# A minibinder against a Tolumonas auensis DNA polymerase beta domain protein region

Target sequence: MKTDEKYGLPIQVVEQLKHIFRSEPRISKVILFGSRAKGNYRNGSDIDLCIEANALTLFDLLKLSDVIEELYLPWKVDLVLMHTIDNPELLKHIQRVGLEFFSSVDEIDETL

Starting binder: NKSPEEQLAEFLEEARQGAAASREAIRRYRKALIAAGPRMSEEELRQGIELLKIDSSILHRDYGDELMEAWAQ

The two are predicted to dock like this:
Amino acid sequence: MKTDEKYGLPIQVVEQLKHIFRSEPRISKVILFGSRAKGNYRNGSDIDLCIEANALTLFDLLKLSDVIEELYLPWKVDLVLMHTIDNPELLKHIQRVGLEFFSSVDEIDETL
Amino acid sequence: NKSPEEQLAEFLEEARQGAAASREAIRRYRKALIAAGPRMSEEELRQGIELLKIDSSILHRDYGDELMEAWAQ
Repeated sequence: MKTDEKYGLPIQVVEQLKHIFRSEPRISKVILFGSRAKGNYRNGSDIDLCIEANALTLFDLLKLSDVIEELYLPWKVDLVLMHTIDNPELLKHIQRVGLEFFSSVDEIDETL
Repeated sequence: NKSPEEQLAEFLEEARQGAAASREAIRRYRKALIAAGPRMSEEELRQGIELLKIDSSILHRDYGDELMEAWAQ
């Protein structure tokens, strides 16, 4: 039975992160990338998340990161803001391997 | 009561001495960065956020010194 894990993470951790993202209405989507998206992660691998939120600033991202760090998770959660990425290799990686972690639309539909 | 520059300097010094940067030192630096954020340019803030992502073993290279120099302007 593997019902308690997603992306190699306990489902409770995934839901804690989604709850935080749901409380910020400017976020439209969050994309998982890095080793957990590629499937070659280790138990201690970082959680790499790309935030799609055109109205968020880097300062807003920093405050969001602070909220997540108060969860005291055993993994580093690294956030990037999609519209601030200027590294073409990072953009290609996210496009190629990115998995939808959160969507404001799909989370509403899940209540049905 | 320490400034964001003082907190960054402490964080970098801990990393340089071979200690893994403690979770508490990273938290202090992040909170100092948040407090200073309204006074920082977007580029300064971007650089400060990048240091939050760097493994502490990388920080005992000279990378953090360049950011500290930029903040001292």

All structures were modelled, and every binding outcome is a prediction drawn from them rather than a measurement.

## The acidic patch and its nonpolar neighbours

For the binder mutant p.Lys31Met/p.Ile34Val, the model expected binding to fall. In the binder's first helix, Lys31 had formed salt bridges with target Asp66 and Glu70, while Ile34 lay against target Phe59, Leu62, Lys63 and Asp66. The mutant could not be placed reliably. Lost charge, reduced bulk or both may have been responsible, and the starting binder remained the working design.

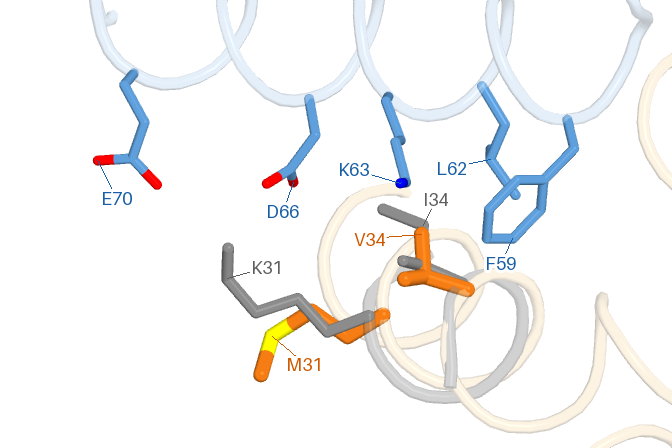
Binder p.Lys31Met/p.Ile34Val near target Phe59, Leu62, Asp66 and Glu70, with old side chains gray, new ones orange and target residues blue. Dashes in these pictures mark polar contacts in a single prediction; a bond that most other predictions lack is treated as absent in the text.

With p.Arg30Lys/p.Leu52Phe, recognition was predicted to deteriorate. Binder Arg30 had rested on target Asp66 and Glu69, and Leu52, in the binder's second helix, only grazed target Leu62. No dependable pose emerged. Lysine kept the charge but lacked arginine's broad guanidinium group, and phenylalanine added bulk; either could have mattered.

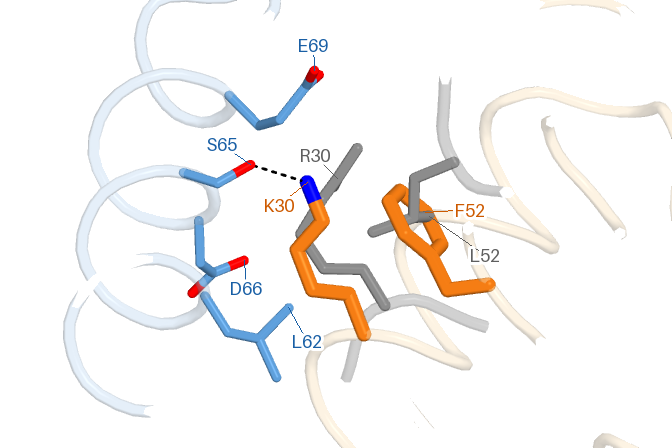
Binder p.Arg30Lys/p.Leu52Phe near target Leu62, Asp66 and Glu69.

Relative to the working design, p.Leu45Met/p.Arg46Tyr was predicted to bind worse. Binder Leu45 had covered target Leu58 and Phe59, and binder Arg46 also leaned on that leucine. Both replacements could make nonpolar contacts, yet the binder's position became uncertain, suggesting that shape mattered here as well.

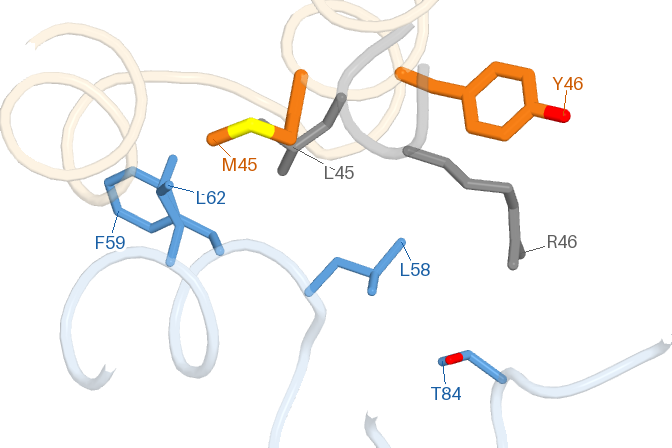
Binder p.Leu45Met/p.Arg46Tyr, overlaid on the earlier pose, near target Leu58 and Phe59.

Next evaluated was p.Arg30Thr/p.Leu33Tyr, which was expected to bind more weakly than the working design. Threonine removed the reach and charge of binder Arg30 beside the target's acids, and tyrosine put a large ring where binder Leu33 had met target Leu62. Either might explain why the model found no convincing arrangement.

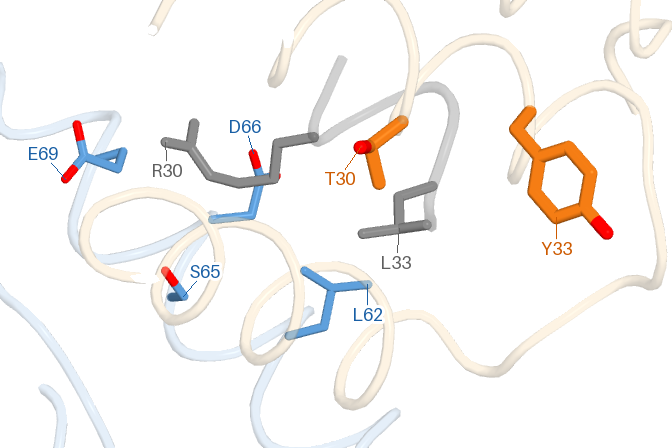
Binder p.Arg30Thr/p.Leu33Tyr, overlaid on the earlier pose, near target Leu62, Asp66 and Glu69.

## Around target Leu58 and Leu62

Adding p.Ile49Met/p.Trp71Tyr made predicted binding tighter. Binder Ile49 had contacted target Leu58 and Leu62; the longer, flexible methionine kept both and reached target Leu61. Binder Trp71 had lacked a stable partner, whereas tyrosine brushed target Asn87 and Leu90. Binder Tyr63 also gained contact with target Gly34. Fuller nonpolar packing was a plausible cause, though the mutations were not tested separately. This mutant became the working design.

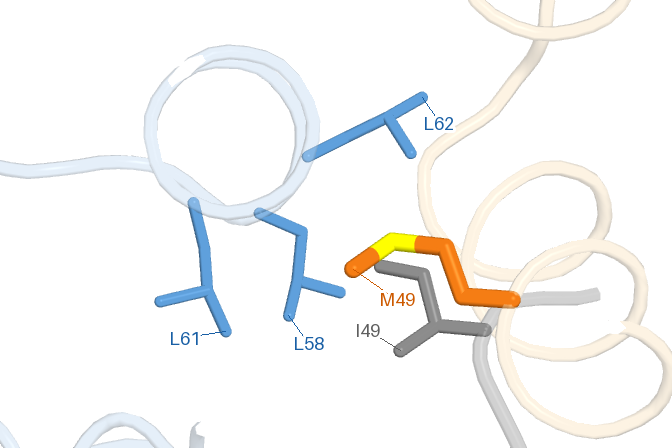
Binder p.Ile49Met near target Leu58, Leu61 and Leu62.

When binding was examined for p.Leu33Ala/p.Glu42Ser, the prediction was a large loss against the new working design. Binder Glu42 had only skimmed target Thr57 and Leu58, but binder Leu33 had sat against target Leu62. No trustworthy complex resulted, perhaps because alanine left that leucine poorly covered.

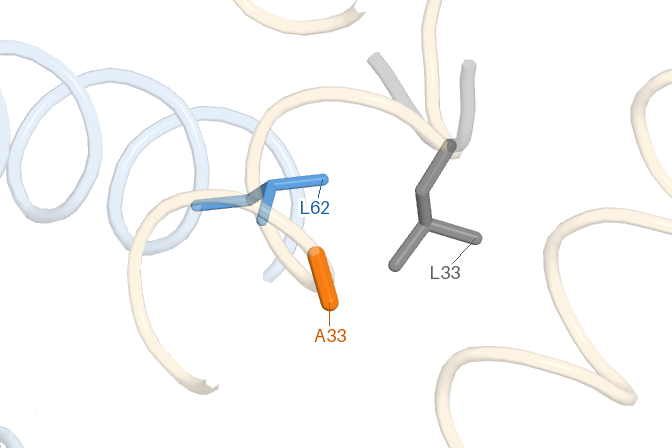
Binder p.Leu33Ala, overlaid on the earlier pose, near target Leu62.

For p.Arg30Tyr/p.Gln73Leu, the model expected binding to fall sharply. In the working design, binder Arg30 formed salt bridges with target Asp66 and Glu70, which neutral tyrosine could not reproduce. Gln73, at the binder's tail, had no lasting target contact. The arginine's removal was thus the likelier reason for the unresolved pose.

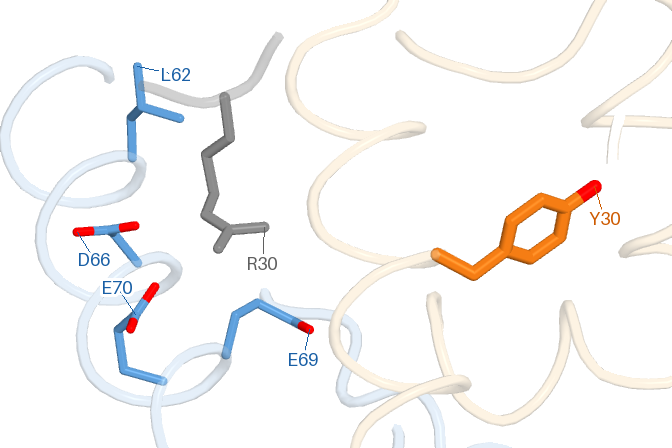
Binder p.Arg30Tyr, overlaid on the earlier pose, near target Asp66, Glu69 and Glu70.

With p.Met49Asp/p.Leu52Phe, recognition was predicted to deteriorate severely, and the binder had no reliable placement. Aspartate replaced the methionine that had nestled among target Leu58, Leu61 and Leu62, and burying a carboxylate among leucines is generally costly. Binder Phe52, now in a second losing mutant, may have contributed.

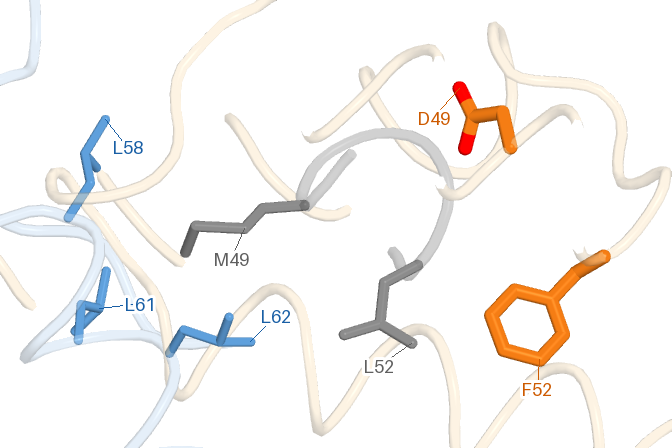
Binder p.Met49Asp/p.Leu52Phe, overlaid on the earlier pose, near target Leu58, Leu61 and Leu62.

## Margins and core of the interface

Relative to the working design, p.Gly37Ala/p.Ser56Ala was expected to bind worse. Binder Gly37 had lain just within reach of target Phe59, and binder Ser56 of target Lys76. An added methyl group might have crowded the first site, or a lost hydroxyl unsettled the second, but without a credible pose these faint contacts explained little.

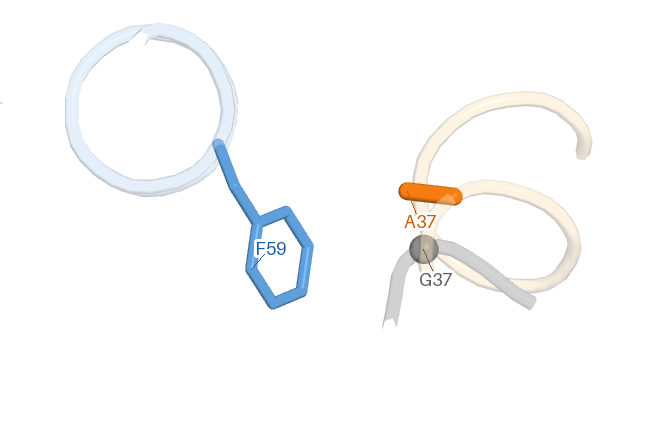
Binder p.Gly37Ala near target Phe59.

Evaluation of p.Ala35Val/p.His60Phe gave weaker predicted binding than the working design. Binder Ala35 had no consistent target contact, and binder His60 only grazed target Asp46. The mutant's pose was uncertain, and the contacts did not account for the loss, although β-branched valine generally suits a helix less well than alanine.

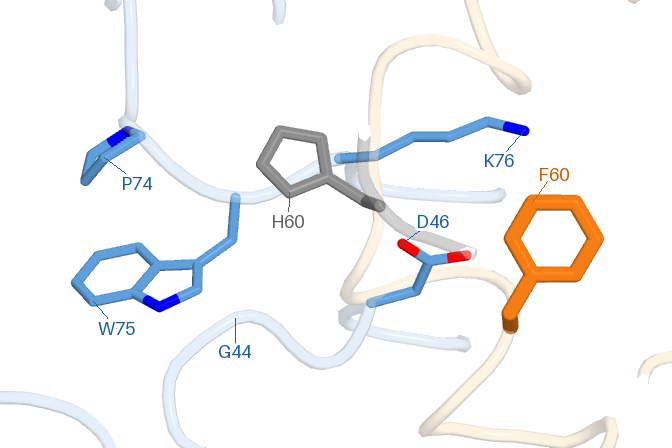
Binder p.His60Phe, overlaid on the earlier pose, near target Asp46, Pro74, Trp75 and Lys76.

Adding p.Leu33Lys/p.Leu45Ile was expected to make binding much weaker. Lysine brought a charge to where binder Leu33 met target Leu62, and isoleucine moved the branch point of the side chain covering target Leu58 and Phe59. Either could have disrupted nonpolar packing, and the model settled on no firm arrangement.

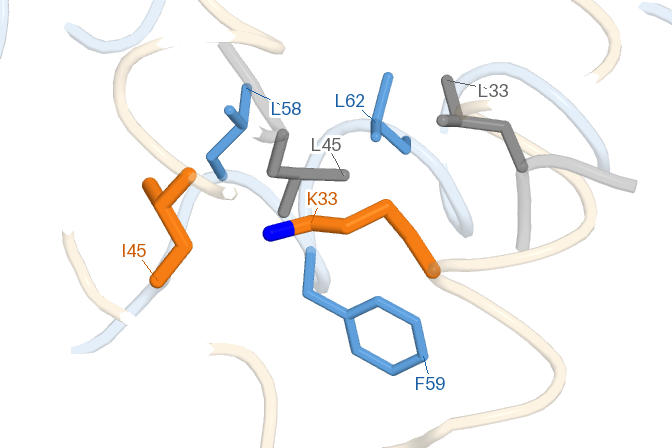
Binder p.Leu33Lys/p.Leu45Ile near target Leu58, Phe59 and Leu62.

Binding was then examined for p.Arg30Lys/p.His60Trp, and the predicted result was a large loss, with no dependable pose. Tryptophan greatly enlarged a binder residue that had scarcely met target Asp46, while lysine replaced the arginine bridging target Asp66 and Glu70. Every mutant at binder position 30 had lost ground, hinting that charge alone was insufficient, although each carried another mutation.

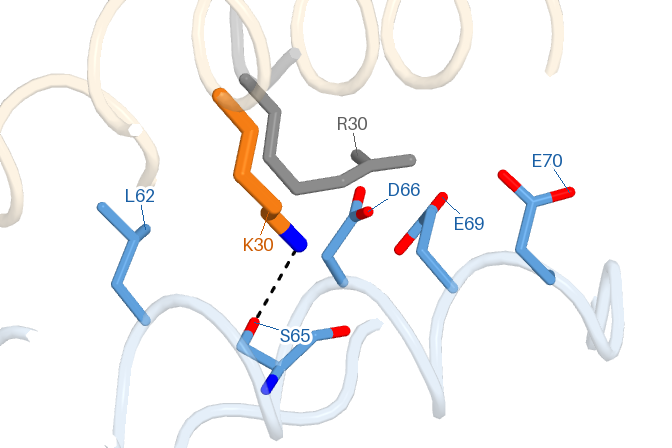
Binder p.Arg30Lys near target Asp66, Glu69 and Glu70.

For p.Glu42Asp/p.Leu45Phe, the model expected binding to fall. Aspartate shortened a peripheral binder side chain near target Thr57, and phenylalanine put a rigid ring where binder Leu45 had met target Leu58 and Phe59. The complex was again ill-defined. Methionine, isoleucine and phenylalanine had all appeared here in losing mutants, consistent with a preference for leucine's shape.

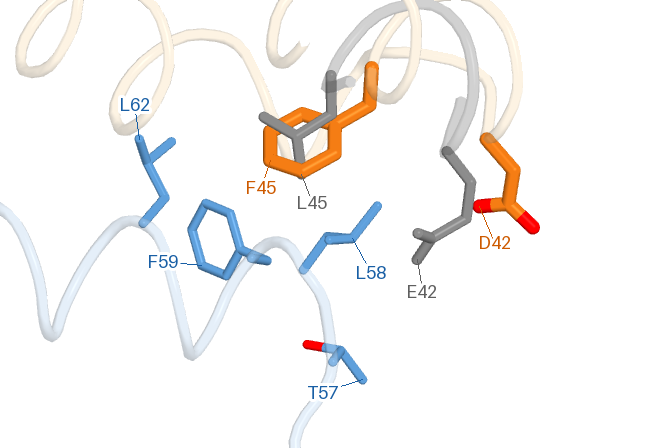
Binder p.Glu42Asp/p.Leu45Phe near target Thr57, Leu58 and Phe59.

With p.Leu33Ala/p.Glu42Gly, recognition was predicted to deteriorate greatly, and the binder could not be positioned with confidence. As with p.Leu33Ala/p.Glu42Ser, lost packing against target Leu62 was a likely cause. Both mutants also removed binder Glu42, however, and glycine could have loosened the second helix.

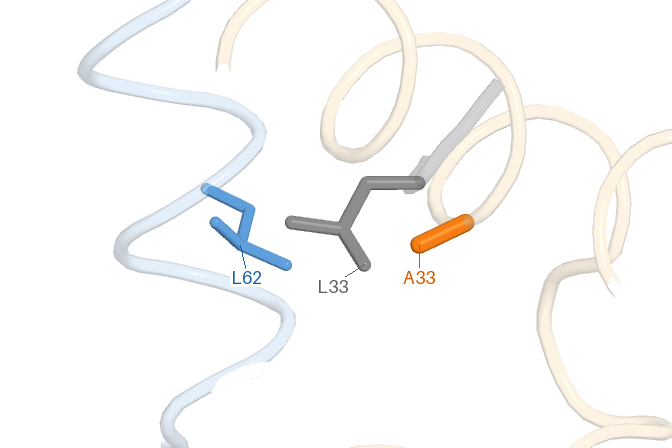
Binder p.Leu33Ala near target Leu62.

## The far end of the binder's second helix

Relative to the working design, p.His60Phe/p.Gly64Asn was predicted to bind far better. Where histidine had grazed target Asp46, binder Phe60 lay against target Pro74, Trp75 and Lys76, a loop offering rings and a long aliphatic stem to an aromatic partner. Binder Asn64 lightly touched target Gly44 and Pro74, whereas glycine had made no steady contact.

The pose shifted. Binder Leu67 gained target Pro74, and binder Met68 gained target Pro74 and Trp75, while binder Met49 left target Leu61 and binder Tyr63 left target Phe33 and Gly34. The new loop packing apparently outweighed these losses. Since p.His60Phe had lost ground alongside p.Ala35Val, either Asn64 helped or that valine had masked a benefit. Both mutations entered the working design.

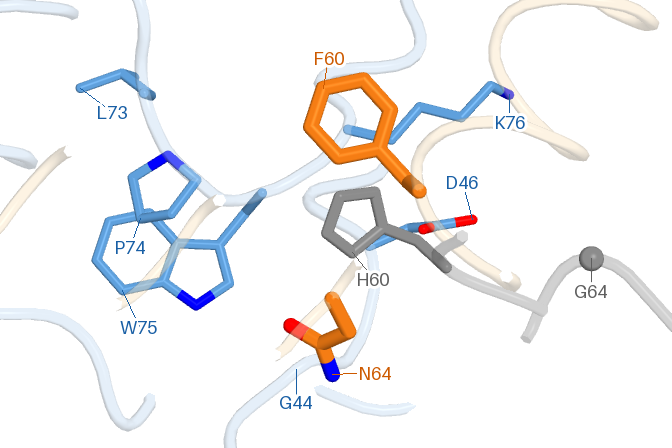
Binder p.His60Phe/p.Gly64Asn near target Gly44, Asp46, Pro74, Trp75 and Lys76.

Evaluation of p.Met68Leu/p.Glu69Arg indicated much weaker modelled binding than the working design. Binder Leu68 gave up methionine's packing on target Pro74 and Trp75 and only brushed target Gly44. Binder position 69 had no stable target contact before or after. Binder Arg27 also lost its hydrogen bond to target Tyr72, and binder Ser56 and Ser57 came away from target Lys76. Methionine's reach may have kept the loop engaged, though an indirect effect of the charge reversal remained possible.

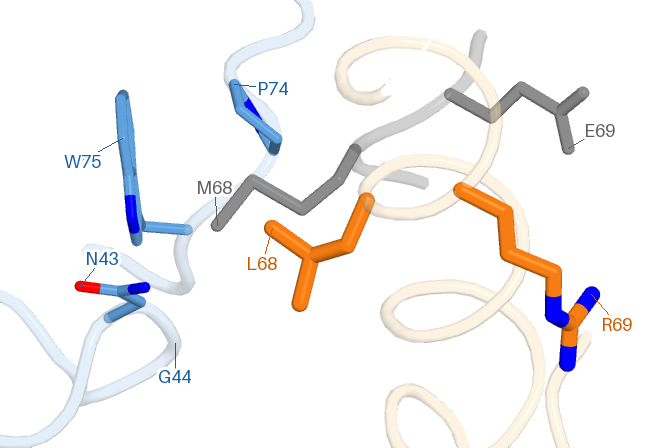
Binder p.Met68Leu/p.Glu69Arg near target Gly44, Pro74 and Trp75.

## What the target favored

The best design overall carried p.Ile49Met/p.His60Phe/p.Gly64Asn/p.Trp71Tyr. It had a confidently modelled interface and was predicted to bind far better than the starting binder.

Final binder: NKSPEEQLAEFLEEARQGAAASREAIRRYRKALIAAGPRMSEEELRQGMELLKIDSSILFRDYNDELMEAYAQ

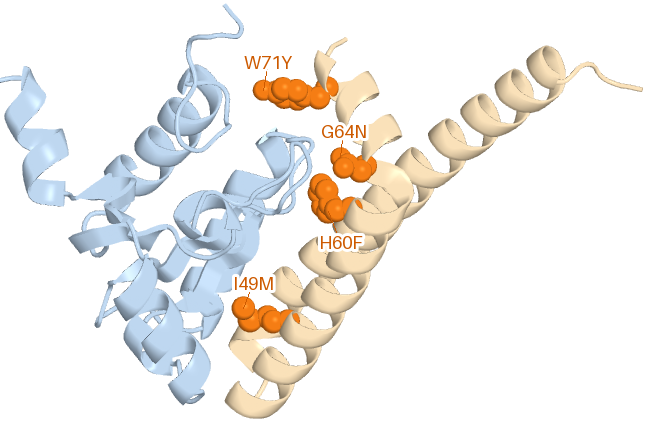
The final complex, with the target pale blue, the binder pale orange and side chains that differ from the start as orange spheres.

The predictions favored long, basic side chains opposite target Asp66, Glu69 and Glu70, supplied by binder Arg23, Arg27, Arg30 and Lys31. Against target Leu58, Phe59 and Leu62, they favored well-fitted aliphatic residues, namely binder Leu33, Ile34, Leu45 and Met49, flanked by Pro38 and Arg46. Along the target loop from Leu73 to Lys76, they favored aromatic and nonpolar cover from binder Phe60, Leu67, Met68 and Tyr71, with Asn64 alongside and the small Ser56 and Ser57 against the target lysine.

They disfavored mutants that replaced binder Arg30, even with lysine, put charge at binder positions 33 or 49, reshaped binder Leu33 or Leu45, or shortened binder Met68. Because every mutant carried paired changes, these preferences for individual positions remained inferences.